# Mutating an antibody Fv against a Methanoplanus cofactor biosynthesis protein

The target is the dinitrogenase iron-molybdenum cofactor biosynthesis protein from Methanoplanus.

Target sequence: MKVAVTSKGEDKDSVFEGRFGRTPYFLIFDTESDECKAVKNPYSEEASGVGPRAAQLLVDNSINKVITGNVGGNAASALQMAGIEVVLDRDGGSAGEVYNRNKA

Starting Fv, with the heavy chain (HC) and light chain (LC) each numbered sequentially: VH: QVQLQQSGTELKKPGASVKISCKATGYDFTRRYMEWIKQRPGHGLEWIGEINLYDGDTNYNENFKGKATFTANTSSNTVYMQLSSLTSEDSAVYYCARPTRHGNGMYWGQGTLVTVSA VL: DIVMTQSQKFMSTSVGDRVSVTCKASQNNINYLAWYQEKPGQSPKTLIYSASNRFSGVPDRFTGSASGTDFTLTITNVQSEDLAEYFCQQAHDWTSTFGGGTKLEIK

Predicted complex (target, then binder):
Amino acid sequence: MKVAVTSKGEDKDSVFEGRFGRTPYFLIFDTESDECKAVKNPYSEEASGVGPRAAQLLVDNSINKVITGNVGGNAASALQMAGIEVVLDRDGGSAGEVYNRNKA
Amino acid sequence: QVQLQQSGTELKKPGASVKISCKATGYDFTRRYMEWIKQRPGHGLEWIGEINLYDGDTNYNENFKGKATFTANTSSNTVYMQLSSLTSEDSAVYYCARPTRHGNGMYWGQGTLVTVSA
Amino acid sequence: DIVMTQSQKFMSTSVGDRVSVTCKASQNNINYLAWYQEKPGQSPKTLIYSASNRFSGVPDRFTGSASGTDFTLTITNVQSEDLAEYFCQQAHDWTSTFGGGTKLEIK
């Protein structure tokens, strides 16, 4: 199962990013190995449409679940239609901490 | 249970500033967000912004940029909001609130009344 | 910004009744909606999160529901302690916005 976490940086010790569409990186964890890789969000600095485009990026990477702090309505709809579970985490911390408490 | 203890009532003159404290006690300190909300009769509730205690990052409602400033002392689990250049429009009850982990609910402080009068 | 509208500012009811407080969103696809109760002299308390999930310790006579852009907090078997103002809140995007509130009076 592939789980994405919104992150300010490229590794699991990086700060969790609470914004979905504006996140600089998605950290993609494989729940069988707990290893992660970073995927840069190329849309994070665009003027508009960032949420739905970020959702499409997750679809293209075969993501099953995304953990983030906040998600816009259009992005949430796109993720739901794609069968991607959205888990909100309002505690924050490092991206690795957020993954570990929400991976089940 | 999460408890948020706010500082007491403030009486201020126009043009002054005020700093409100919010201390978190009695809960797991891994929670890293604190939010601030303004309540003024006739204007309902307004979200002022939030601070991320993990890295100090702040996010303000555009309507409060330049008015509100958040700071924190993470060693004492205390966050602060300063309101500058006070006017009568700033007279309100101000709440700190900590979001729940899994949803969009919140734990609210008891509120701090700020009164601005000449 | 997403505007949340509570068109009724005041409602009156009696103990034992059923009452519904409504909230309308200015756009579709709002799922992260909370309801708060603010009793006189008390700070707000969360009743409902994610439109329909009851917060810990909230009696089951409080029920949240959604249809399109319309959100409803239903209170059955109204009790005298339900005298309060009720607010909705959406938690999408970075700007969280609240409805204007509905004051429930118990006669």

All structures and binding effects here are computed rather than measured, so they may be mistaken.

## Trial 1: Tryptophan in place of HC Asn52, phenylalanine in place of LC Asp93

Carrying HC Trp52 and LC Phe93, the modelled complex appears less stable than the template, the best design so far, which here is the starting Fv.

HC Asn52 in CDR-H2 only grazes target Val15 and Phe16, whereas tryptophan rests against both and target Gly92. In CDR-L3, LC Phe93 trades a backbone hydrogen bond to target Asn70 for contact with target Gly73 and Ala76. The pose shifts, and HC Tyr54 and Asp55 lose packing, so the added bulk may cost more than it gains.

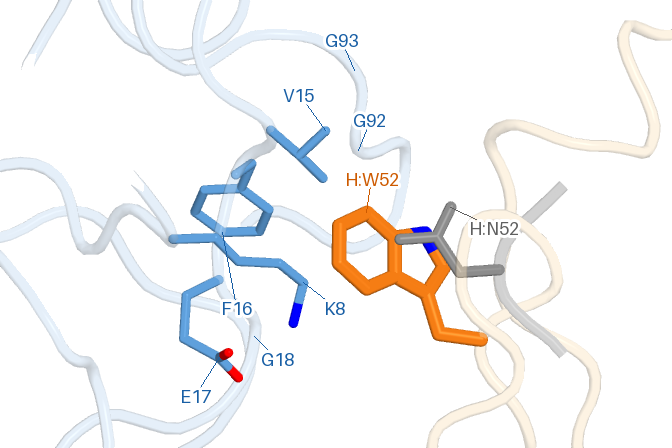
Tryptophan (orange) in place of HC Asn52 (gray), with target residues including Val15, Phe16 and Gly92 in blue. Each close-up shows one of several predicted models, with close polar atoms joined by dashes; the text counts only contacts that most of the models share.

## Trial 2: Tyrosine in place of HC Asp55, serine in place of LC Tyr32

The predicted outcome of HC Tyr55 with LC Ser32 is a strongly destabilized complex.

In the template, HC Asp55 forms a salt bridge with target Lys8, and LC Tyr32 in CDR-L1 covers target Val71 and Leu88. The variant has no reliable pose to inspect, but losing the charge, the hydrophobic cover or both could be responsible.

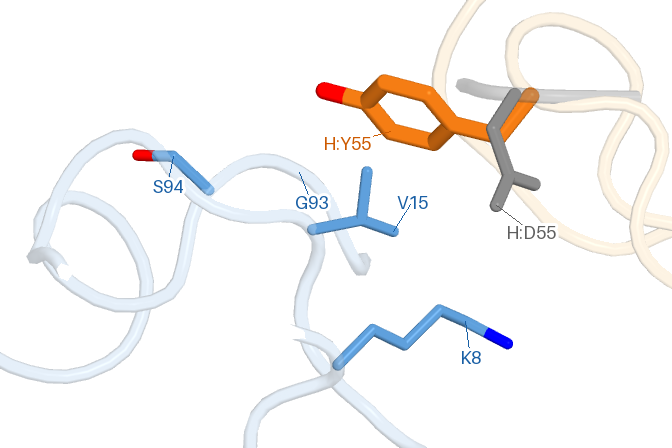
Tyrosine in place of HC Asp55, shown with target Lys8 and Val15.

## Trial 3: Tyrosine in place of HC Arg32

The computed interaction between the target and the HC Tyr32 variant suffers badly.

HC Arg32 in CDR-H1 lies along the target's Asp91 to Gly93 loop, bonds backbone to backbone with target Asp91 and pairs with target Glu97. With tyrosine, the binding mode becomes uncertain. A rigid, neutral ring probably cannot stand in for arginine's flexible reach and positive charge.

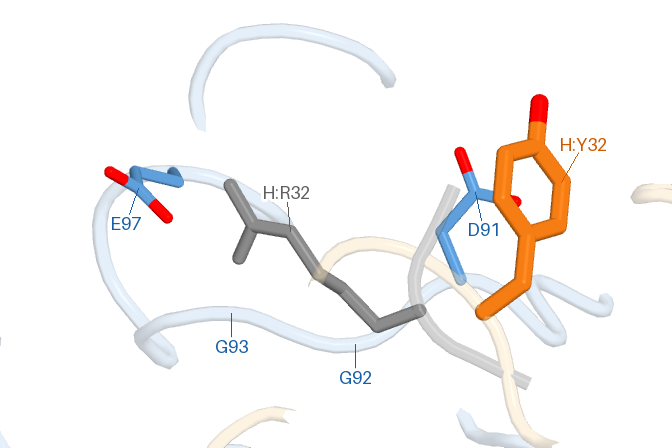
Tyrosine in place of HC Arg32, shown with target Asp91, Gly92, Gly93 and Glu97.

## Trial 4: Threonine in place of HC Arg101, tyrosine in place of HC Gly103

Here's the takeaway for HC Thr101 with HC Tyr103: predicted binding deteriorates.

In CDR-H3, threonine removes a positive charge near the target's own Arg101, keeps the backbone bond with target Arg90 and hydrogen bonds to target Asp91. The tyrosine leans on target Arg90, which glycine hardly reaches. HC Tyr54 loses contact with target Ser94, but the changes mostly look favorable and do not explain the result.

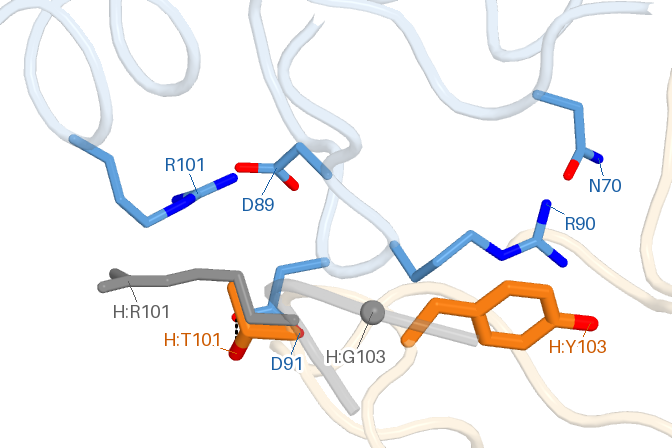
Threonine in place of HC Arg101 and tyrosine in place of HC Gly103, shown with target Arg90, Asp91 and Arg101.

## Trial 5: Phenylalanine in place of HC Tyr33, asparagine in place of HC Asp55

HC Phe33 and HC Asn55 together are expected to make the Fv bind the target far worse.

Both mutations look conservative, yet no dependable pose emerges. One strips the hydroxyl from a ring that sits against target Arg90 and Asp91, and the other neutralizes a partner of target Lys8. Their effects cannot be separated.

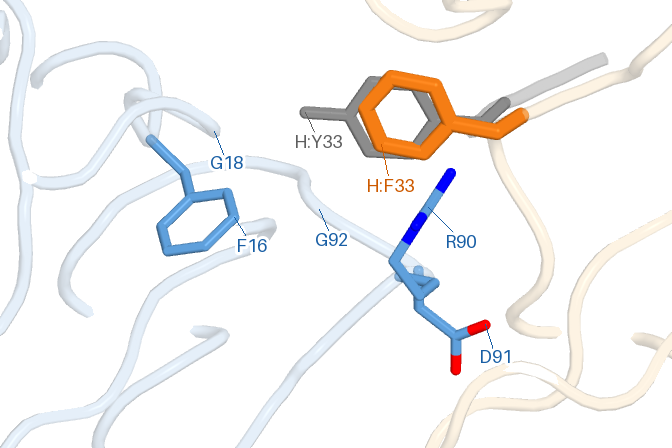
Phenylalanine in place of HC Tyr33, shown with target Gly18, Arg90 and Asp91.

## Trial 6: Leucine in place of HC Arg32, tryptophan in place of LC Tyr32

Per the model, binding with HC Leu32 and LC Trp32 moves downward relative to the template.

Leucine still touches target Asp91 and Gly92 but gives up the backbone hydrogen bond and the salt bridge to target Glu97. Tryptophan keeps target Val71 and Leu88 covered and reaches target Val86, while LC Asn29 and His92 lose some packing. The extra hydrophobic contact apparently does not repay these losses.

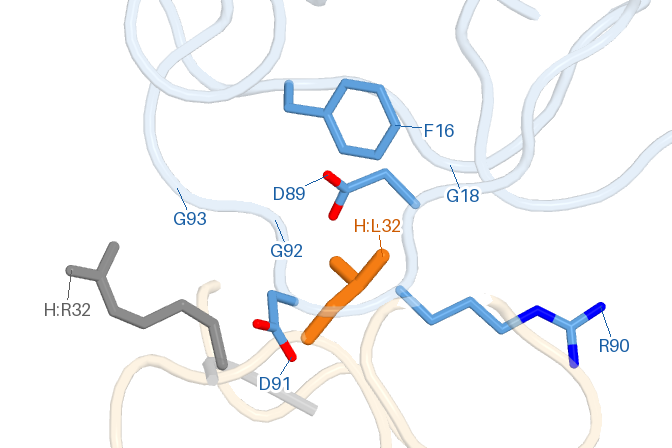
Leucine in place of HC Arg32, shown with target Asp91, Gly92 and Gly93.

## Trial 7: Aspartate in place of HC Pro99

Carrying HC Asp99, the predicted complex appears less stable than the template.

HC Pro99 in CDR-H3 sits against target Arg90. Aspartate keeps that contact and adds a salt bridge, but HC Glu35 and Glu50 lose theirs to the same arginine. The new acid seems to compete for a charge that is already well paired.

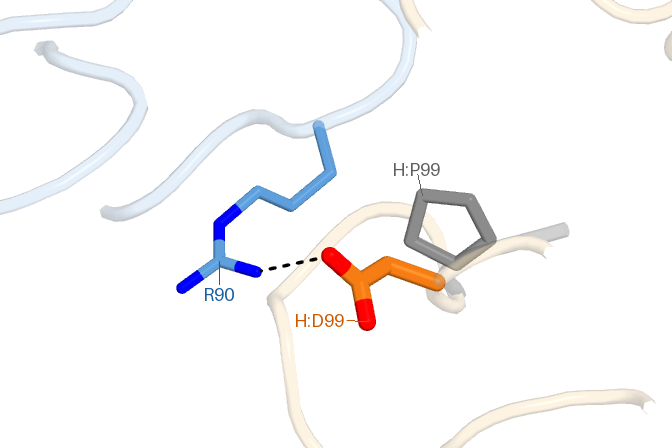
Aspartate in place of HC Pro99, shown with target Arg90.

## Trial 8: Glutamate in place of HC Asp55, glycine in place of HC Asp57

The computed outcome of HC Glu55 with HC Gly57 is a large loss of complex stability.

Both template aspartates pair with target Lys8. Glutamate keeps its charge on a longer arm, while glycine drops the charge and may loosen CDR-H2. The variant cannot be placed with confidence, so a disrupted grip on the lysine is only a plausible reading.

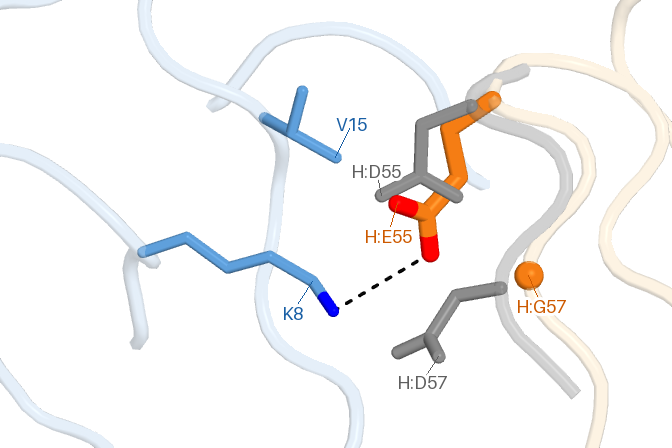
Glutamate in place of HC Asp55 and glycine in place of HC Asp57, shown with target Lys8 and Val15.

## Trial 9: Tyrosine in place of HC Arg32, leucine in place of LC Trp94

The modelled interaction between the target and the variant with HC Tyr32 and LC Leu94 suffers severely.

LC Trp94 normally lies against target Gly18 and Arg19, and the variant yields no trustworthy pose. HC Tyr32 does that on its own in trial 3, so we learn little about the leucine.

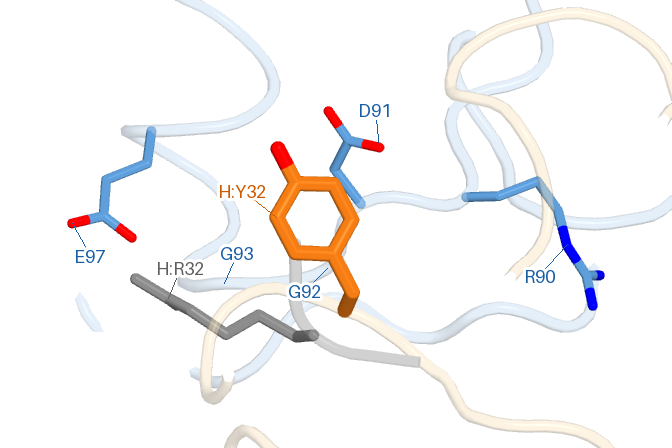
Tyrosine in place of HC Arg32, shown with target Arg90, Asp91 and Glu97.

## Trial 10: Proline in place of HC Leu53

The takeaway for HC Pro53 is that predicted binding deteriorates sharply.

HC Leu53 makes no lasting target contact, yet the variant's pose is uncertain. Proline restricts the backbone and removes an amide hydrogen, which could distort the loop presenting HC Tyr54, Asp55 and Asp57.

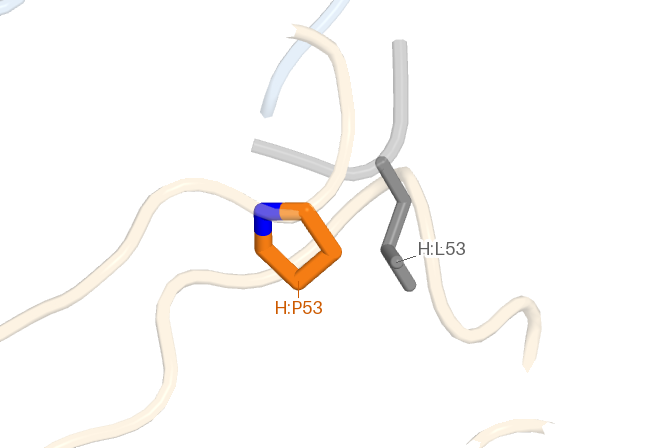
Proline in place of HC Leu53, with no target residue close enough to draw.

## Trial 11: Isoleucine in place of LC Tyr32, asparagine in place of LC Asp93

LC Ile32 and LC Asn93 are predicted to make the Fv a weaker binder.

Asparagine preserves the backbone bond to target Asn70. Isoleucine holds on to target Leu88 but loses target Val71, perhaps because it is too short to span both. Nearby, LC Ile30 picks up target Ala76, Gln80 and Val86, while LC Asn29 leaves target Gly73 and Ser77.

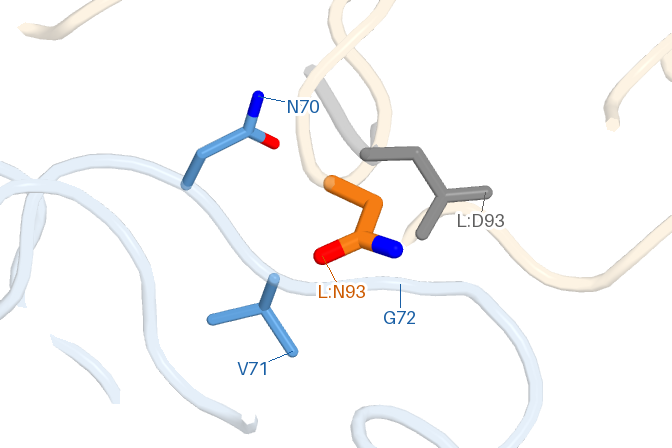
Asparagine in place of LC Asp93, shown with target Asn70, Val71 and Gly72.

## Trial 12: Serine in place of HC Thr30, asparagine in place of LC His92

Per the model, binding with HC Ser30 and LC Asn92 stays about level, and the template is kept.

Serine loses only a glancing contact with target Asp91. LC Asn92 retains histidine's hydrogen bond to the target Val71 backbone, and exchanges packing against target Gly72 and Gly73 for a backbone bond with that Gly72. It looks like an even trade.

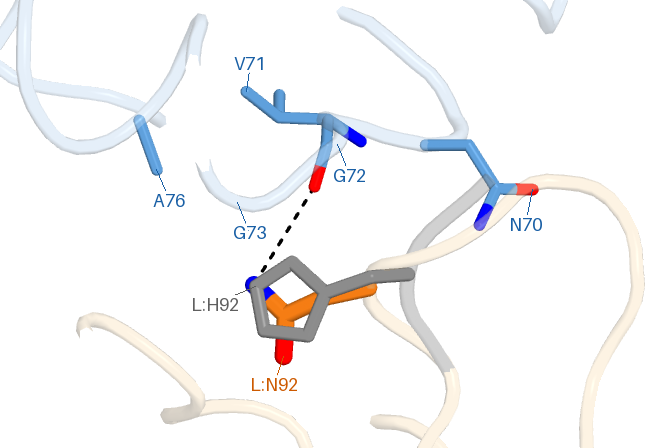
Asparagine in place of LC His92, shown with target Val71, Gly72 and Gly73.

## Trial 13: Glutamine in place of LC Asn31, asparagine in place of LC His92

Carrying LC Gln31 and LC Asn92, the modelled complex appears more stable than the template, and both mutations are carried forward.

LC Asn31 brushes target Gln80, whereas glutamine lightly meets target Gly73, Ala76 and Ser77 in a helix. LC Asn92 stays against target Gly73 and makes a backbone hydrogen bond to target Asn70, replacing histidine's bond to target Val71. HC Arg101 also gains a bond to the backbone of target Arg101.

Neutral amides plausibly suit the accessible backbone of this glycine-rich stretch. Trial 12 hints that glutamine matters, but neither mutation is tested alone.

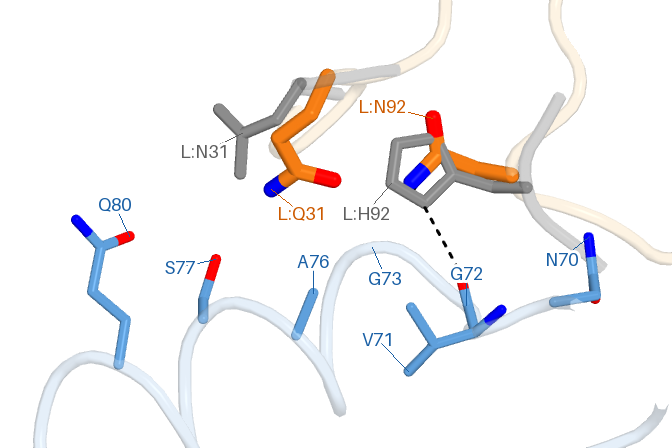
Glutamine in place of LC Asn31 and asparagine in place of LC His92, shown with target Asn70, Gly73, Ala76 and Ser77.

## Trial 14: Leucine in place of HC Thr100

The predicted outcome of HC Leu100 is a more stable complex, and this variant becomes the template.

Threonine and leucine alike only skim target Arg90, so direct contact does not explain the gain. Elsewhere, HC Arg32 adds a hydrogen bond to the target Gly92 backbone, though it also approaches the like charge of target Arg101. Leucine may act indirectly, by changing how CDR-H3 and CDR-H1 settle.

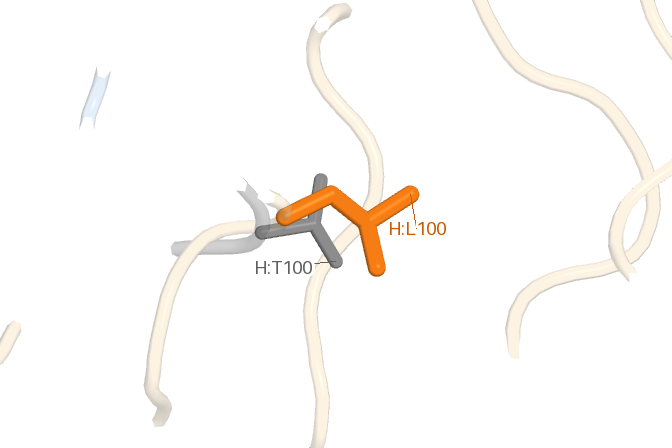
Leucine in place of HC Thr100, with no target residue near enough to show.

## Trial 15: Isoleucine in place of HC Phe29

The computed interaction between the target and the HC Ile29 variant suffers greatly compared with the updated template.

Neither residue contacts the target steadily. However, HC Arg32 loses its bonds to target Asp91, Gly92 and Glu97, and HC Arg31 takes over that glutamate. New salt bridges from HC Arg98 and Arg101 do not compensate. Phenylalanine here commonly anchors CDR-H1 in the antibody core, so a smaller residue probably lets the loop rearrange.

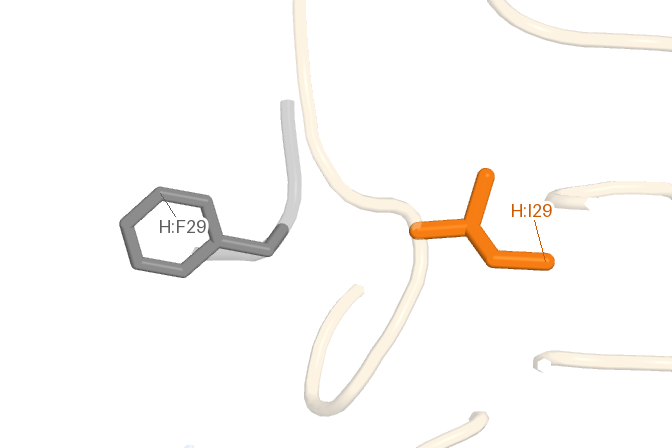
Isoleucine in place of HC Phe29, with the old binder laid onto the new pose and no target residue in drawing range.

## Trial 16: Alanine in place of HC Tyr54

Per the model, binding with HC Ala54 moves downward from the template.

Tyrosine spans target Val15, Gly93 and Ser94, while alanine scarcely reaches that valine. HC Arg32 again loses its polar bonds as HC Arg31 pairs with target Glu97. The ring likely both fills space and helps keep the heavy chain seated.

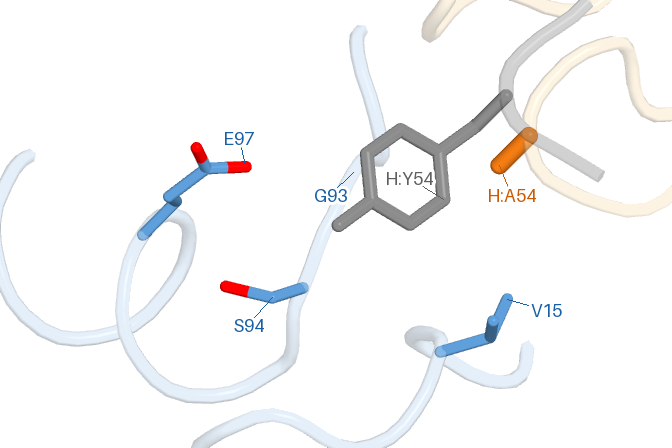
Alanine in place of HC Tyr54, shown with target Val15, Gly93, Ser94 and Glu97.

## The final design

The best design is the trial 14 variant, with glutamine in place of LC Asn31, asparagine in place of LC His92 and leucine in place of HC Thr100. It is predicted to bind far better than the starting Fv, and its interface is modelled with confidence.

Final sequence: VH: QVQLQQSGTELKKPGASVKISCKATGYDFTRRYMEWIKQRPGHGLEWIGEINLYDGDTNYNENFKGKATFTANTSSNTVYMQLSSLTSEDSAVYYCARPLRHGNGMYWGQGTLVTVSA VL: DIVMTQSQKFMSTSVGDRVSVTCKASQNNIQYLAWYQEKPGQSPKTLIYSASNRFSGVPDRFTGSASGTDFTLTITNVQSEDLAEYFCQQANDWTSTFGGGTKLEIK

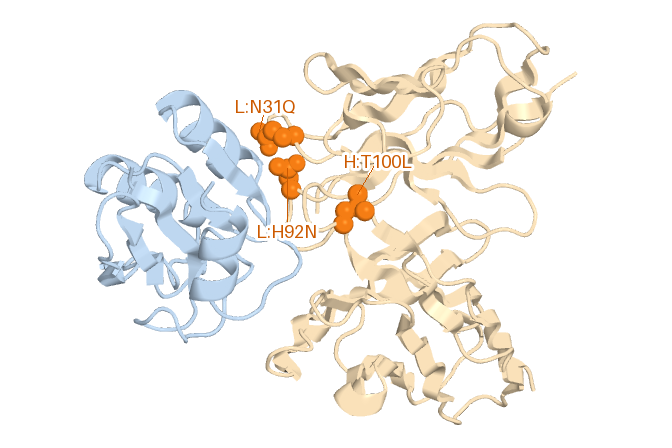
The final complex, with the target in pale blue, the binder in pale orange and the mutated side chains as orange spheres.

## What this target wants from a binder

On the heavy chain, the predictions favor complementary charges: HC Arg32 for target Glu97 and the nearby loop backbone, HC Asp55 and Asp57 for target Lys8, and HC Glu35 for target Arg90. They also favor aromatic cover, with HC Tyr54 over target Val15, HC Tyr33 against target Arg90, and LC Tyr32 across target Val71 and Leu88. Among these positions, only HC Arg32 and Tyr54 are backed by single mutations.

Along the target's Asn70 to Gly73 stretch, the favored combination is neutral amides, with LC Gln31 and Asn92 both hydrogen bonding to target backbone in the final model. Leucine is preferred to threonine at HC position 100, despite little direct contact.

The predictions argue against crowding target Arg90 with another acid at HC Pro99, replacing HC Arg32 with tyrosine, or trimming HC Tyr54 to alanine. They also favor leaving HC Phe29 and Leu53 alone, since mutations there appear to disturb the loops that carry the interface.